A minibinder against an RRM domain-containing protein from Leptolyngbyaceae

The site on this Leptolyngbyaceae RRM domain-containing protein posed a mixed chemical problem: a binder had to meet largely nonpolar strands, an arginine-rich helix and a loop bearing both leucines and acids. All structures and binding outcomes described here came from computation, not measurement.

Target sequence: MNSYPLSSLKVPSGSTPIVLQKLVKRCHVALPDTLEPVSAIVFEQQFYAYVRFFPTSEAAQRGATRMVERGNRVVLTRIPKGLVLWVWVPDALLIPSSAKSTKKSD

Starting binder sequence: MKLPNGYELSEKQEKVFRVMLNSYENYQESPDKSDDSLMDVLIDALDLARKQGFLSLFPYFLKYIFNQ

Folding the sequences together gives this model.
């Protein structure tokens, strides 16, 4: 028992990734039941929708952990005032700023 | 019920949305308000919106309770 999993364990999986918000793409997405734009980010080629702001990292990590415990996938982003929590929305569709059908007959 | 964005909720959507609001009001009146219990309100709202096929109610709920 010379290499305990805990003694050589990387950071526990309960830690949610924190990325600088400046470095992630912001976008708007449509949800399956509406075309109204929802604020989202793209992280690792997936859409995450806004949940809430937290003023401290400790509060943000607790909130993120609670979401993960309930079966959600989440990301935290860092901004000057604190952290923002985003939740994975696999059924979201990007709202394109310019679709390829912009010119046909007009 | 009409949302600020002009959408009128169906009777079923309104019932679901009122369940979310009720949960938040109970949280607000709790003597032991915590970030953990607020997160439970939000997560319960998200789960309910998904189960009912009204996922958009979740961001509407967020706007309603945080932008009041």
């Amino acid at each position: 028992m010379n290499s305990y999993p805990l003694s050589s364990l990387k950071v526990p999986s309960g830690s949610t990734p924190i990325v600088l918000q400046k470095l992630v793409k912001r976008c708007h997405v449509a949800l399956p039941d509406t075309l109204e734009p929802v604020s989202a980010i793209v992280f690792e080629q997936q859409f995450y929708a806004y949940v809430r702001f937290f003023p401290t990292s400790e509060a943000a990590q607790r909130g993120a952990t609670r979401m993960v415990e309930r079966g959600n996938r989440v990301v935290l982003t860092r901004i000057p005032k604190g952290l923002v929590l985003w939740v994975w929305v696999p059924d979201a569709l990007l709202i394109p700023s310019s679709a390829k059908s912009t010119k046909k007959s007009d | 019920m009409k949302l600020p964005n002009g959408y009128e909720l169906s009777e079923k959507q309104e019932k679901v949305f009122r369940v979310m609001l009720n949960s938040y009001e109970n949280y607000q009146e709790s003597p032991d308000k915590s970030d953990d219990s607020l997160m439970d309100v939000l997560i319960d709202a998200l789960d309910l919106a998904r189960k009912q096929g009204f996922l958009s109610l979740f961001p509407y709920f967020l706007k309603y309770i945080f932008n009041q």

Helix 2 of the binder paired D35, D36, D40 and D44 with target arginines and laid M39 and I43 against the target helix. Helix 3 met the strands and the loop around target D33. Each variant was made from, and compared with, the current lead, initially this design.

The helix 2 mutations D40L and D44E together made the modelled interaction weaker. D40 had formed a salt bridge with target R66, and D44 with target R70, whereas their replacements only grazed R70. Binder D36 also stopped resting against R66. Lost charge pairing was the likely cost, though it could not be assigned to either mutation.

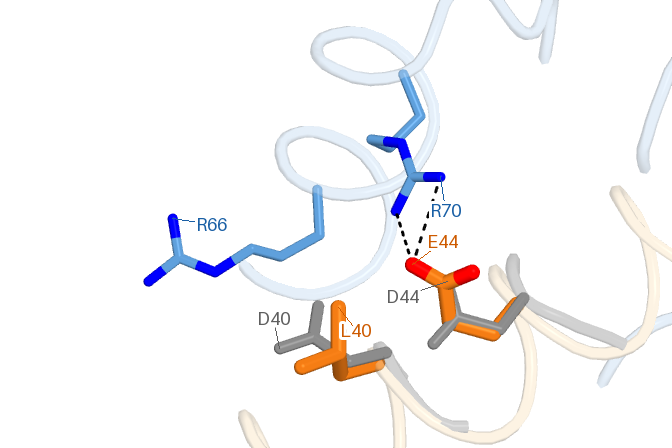
D40L and D44E beside target R66 and R70, with old side chains in gray, new ones in orange and target residues in blue. In every panel, a dashed line is a polar contact in that particular model; the text goes by what most predictions agree on, which may be fewer bonds.

L42E in helix 2, combined with Y60F in helix 3, was predicted to destabilize the complex greatly. Position 42 exchanged packing against target R52 for a salt bridge with it. Position 60, stripped of its hydroxyl, lost a hydrogen bond to target T34 and merely brushed target E36. The salt bridge from binder D36 to target R66 and the hydrogen bond from binder R50 to target N72 also disappeared. The new ion pair apparently could not offset these losses.

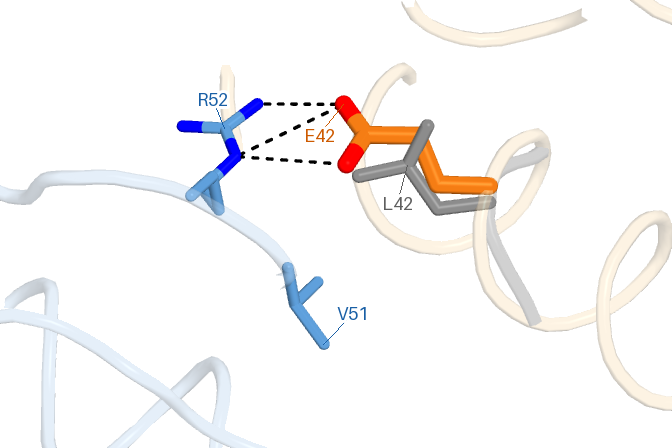
L42E with target V51 and R52.

L46A in helix 2 left the binder far less likely to bind, by the model. The leucine had rested on target V87, and alanine may have been too short to cover that nonpolar spot. The variant could not be placed reliably on the target, so its contacts were unknown.

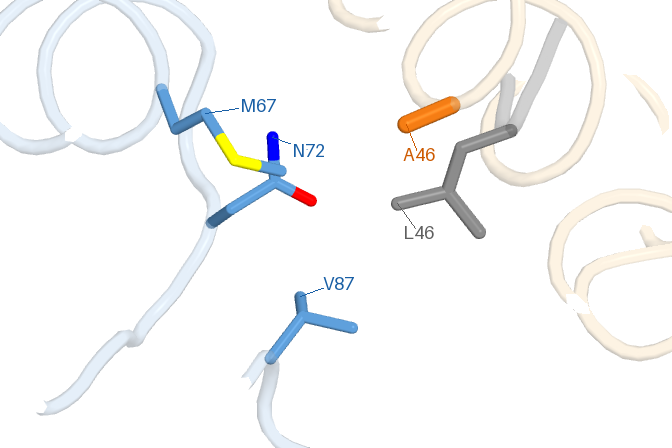
L46A with target M67, N72 and V87.

With P59F in helix 3, the modelled interface improved. Proline had reached target L31 and V38; phenylalanine kept these and extended to A49, V87 and V89, probably filling the hydrophobic patch more completely. Binder Y7 and S56 gained packing against target L35, while S56 lost a side-chain hydrogen bond to target D33, and binder L46 and F58 lost contact with target V87 and V51, respectively. This variant became the current lead.

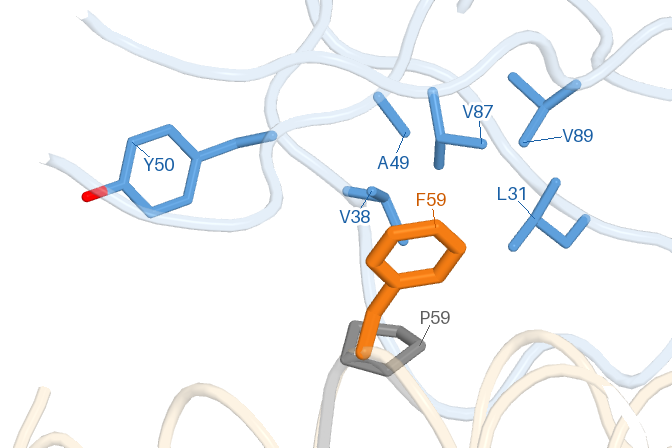
P59F among target L31, V38, A49, Y50, V87 and V89.

Pairing F59L with Q68F, at the binder's C terminus, made the modelled interaction much weaker. Leucine retained target L31, V38 and A49 but fell short of V87 and V89, although binder L55 picked up V89. Position 68 went from skimming target Y50 to having no lasting partner. The contacts pointed to loss of the ring at 59, but a cost from Q68F could not be excluded.

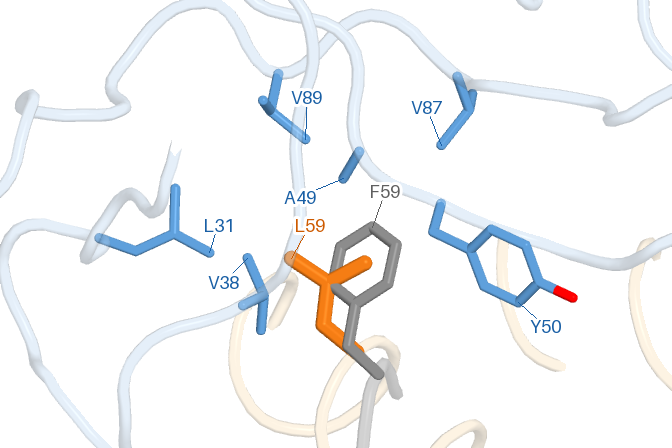
F59L among target L31, V38, A49, Y50, V87 and V89.

E25Q and Y27W, both in helix 1, were together predicted to stabilize the complex. Neither position engaged the target consistently before or after. Elsewhere, binder D36 lost its packing against target R66, and binder R50 its hydrogen bond to the backbone of target W88, so the contacts did not explain the gain. Both mutations joined P59F in the current lead.

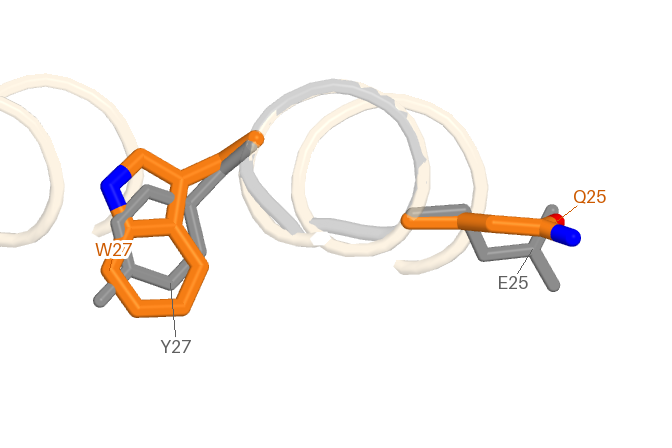
E25Q and Y27W, with no target residue near enough to draw.

S37A in helix 2 left the modelled interaction essentially unchanged. Neither serine nor alanine held a target contact, suggesting that the hydroxyl added little to the interface. The mutation was not kept.

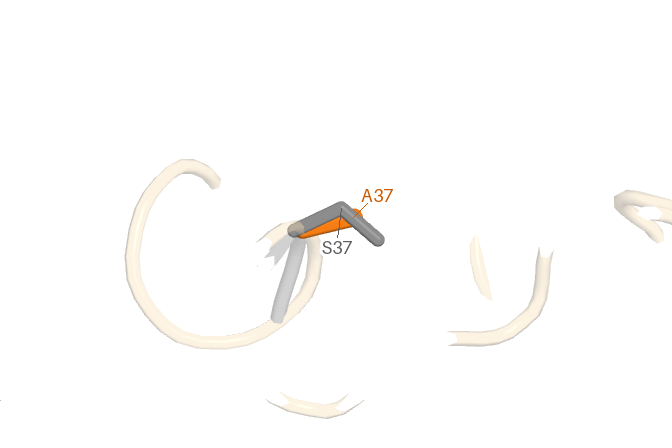
S37A, with no target residue close enough to show.

When M39F was introduced in helix 2, the modelled interface deteriorated sharply. Methionine had fitted against target F54, G63 and M67. Phenylalanine kept those neighbours and added V51, R52 and L85, while binder F59 lost a contact it had with target Y50 in the current lead. A rigid ring may have fitted less comfortably than flexible methionine, despite touching more of the target.

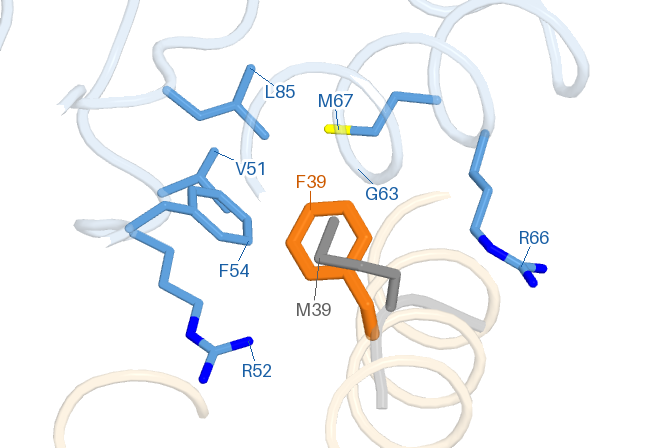
M39F among target V51, R52, F54, G63, M67 and L85.

The D47E variant, altered in helix 2, was about as likely to bind as the current lead, by the model. The longer acid turned a glancing contact with target R70 into a salt bridge. That arginine already paired with binder D44, perhaps leaving little to gain, and D47 was retained.

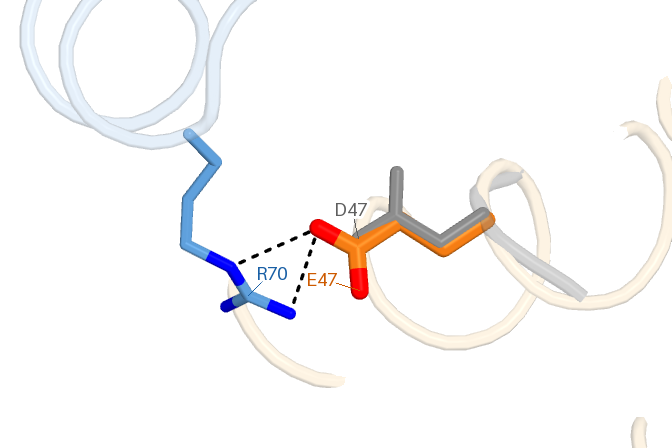
D47E beside target R70.

F59D was predicted to destabilize the complex. The ring had spanned target L31, V38, A49, Y50, V87 and V89, of which aspartate kept only V38. A short, charged side chain is costly to remove from water and presumably made a poor cover for this hydrophobic surface.

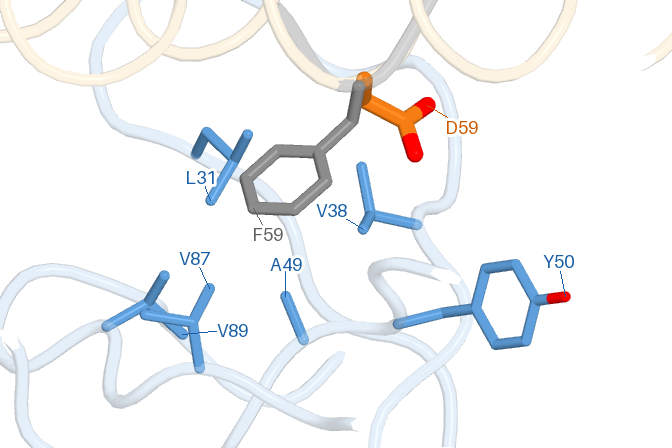
F59D among target L31, V38, A49, Y50, V87 and V89.

After Q28K in helix 1, the modelled interface was much the same. Neither glutamine nor lysine had a regular partner on the target, and the added charge was not carried forward.

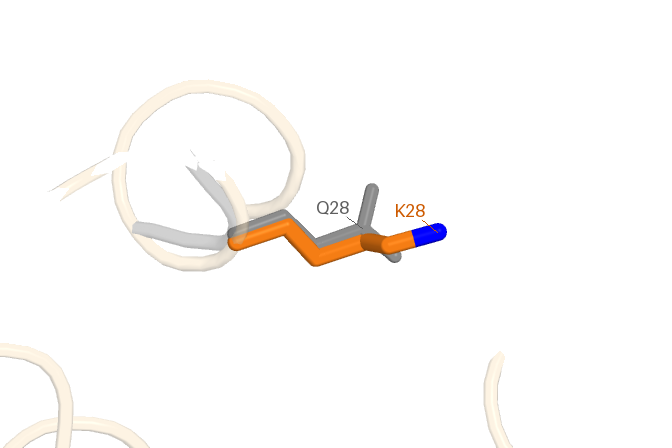
Q28K, with no target residue within drawing range.

K2I, in the binder's first strand, was predicted to leave the stability of the complex about level. Both the charged and the nonpolar side chain lacked persistent target contacts, and the current lead stood.

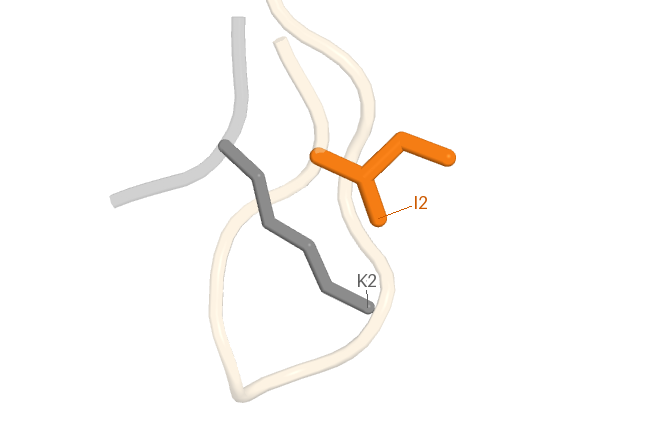
K2I, with no target residue near enough to appear.

N22K in helix 1 made no appreciable difference to the modelled interaction. The longer lysine, like the asparagine before it, found no sustained contact with the target, and it was not adopted.

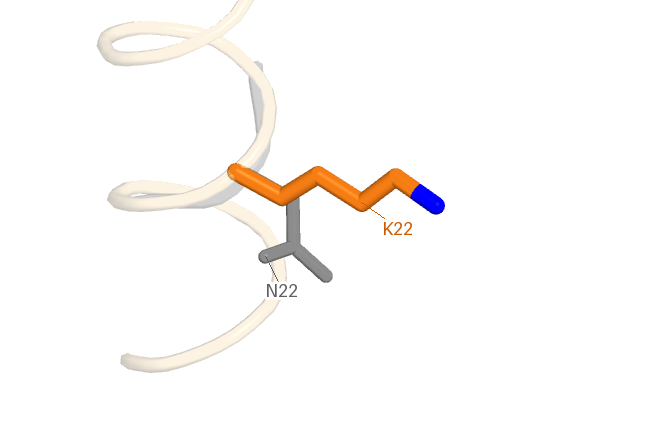
N22K, with no target residue close enough to include.

Together, D36E and M39Y in helix 2 made binding far less likely, by the model. Position 36 gave up its salt bridge with target R62 for a faint contact with R66. Tyrosine hydrogen-bonded to target R52 and lay against F54, G63 and R66, but lost methionine's contact with M67. The result was consistent with a ring fitting poorly at 39, though the broken salt bridge may also have mattered.

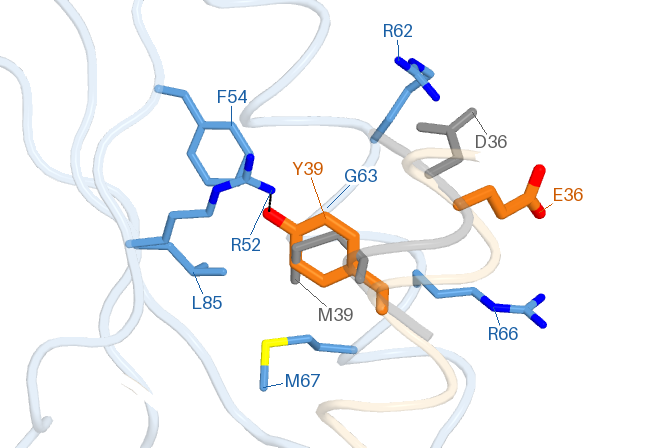
M39Y and D36E with target R52, F54, R62, G63, R66 and M67.

The modelled interaction got weaker with M39S plus D47E. Serine made only marginal contact with target R52, G63 and R66, abandoning methionine's packing, while E47 again bridged to target R70. Since D47E alone had been neutral, the small, polar serine was the likelier cause.

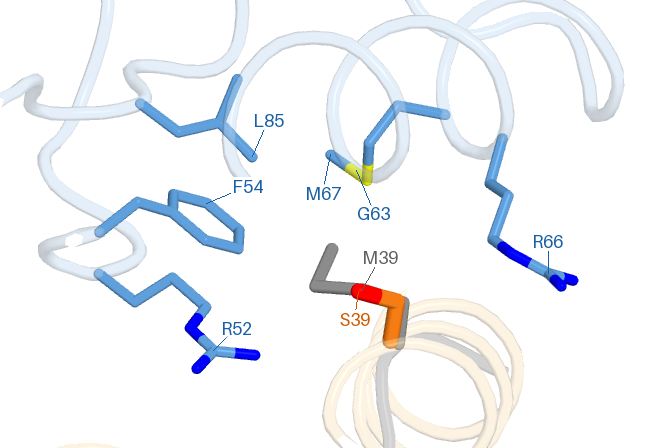
M39S with target R52, F54, G63, R66 and M67.

With I43Y in helix 2 and F59V in helix 3, the modelled interface deteriorated severely. Isoleucine had lain across target R66, M67 and R70; tyrosine kept only R70, adding a hydrogen bond to its backbone. Valine reached just V38 of the target patch that phenylalanine had covered. Both positions lost nonpolar contact, and their effects could not be separated.

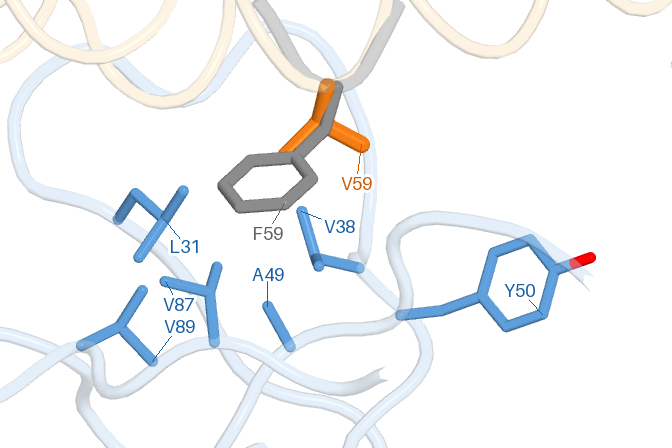
F59V among target L31, V38, A49, Y50, V87 and V89.

The best design overall carried E25Q, Y27W and P59F. Its interface was predicted with confidence, and its modelled interaction was stronger than that of the starting binder.

Final binder sequence: MKLPNGYELSEKQEKVFRVMLNSYQNWQESPDKSDDSLMDVLIDALDLARKQGFLSLFFYFLKYIFNQ

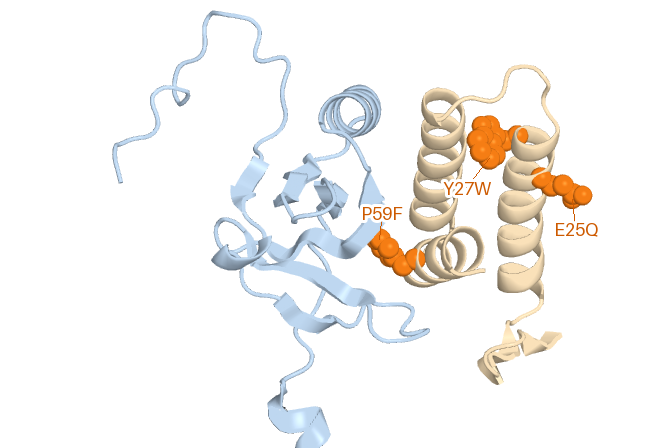
The whole final complex, with the target pale blue, the binder pale orange and the side chains changed by E25Q, Y27W and P59F as orange spheres.

The predictions favored a binder with well-fitted hydrophobic anchors bordered by acids. At binder position 59 they preferred phenylalanine, broad enough to stretch from target L31 and V38 to V87 and V89. At 39 they preferred flexible methionine against target F54, G63 and M67. Leucine at 46 mattered in the starting design, though it was not retested after P59F. L42, I43 and Y60 appeared worth keeping, as did D36, D40 and D44 opposite target R62, R66 and R70, but that evidence came only from paired mutations. Q25 and W27 were favored as a pair for no visible reason, while the single mutations away from the interface changed little. By the model, the things to avoid were a smaller or charged residue at 59, an aromatic or small polar one at 39, and variants that gave up nonpolar packing while gaining a hydrogen bond or salt bridge.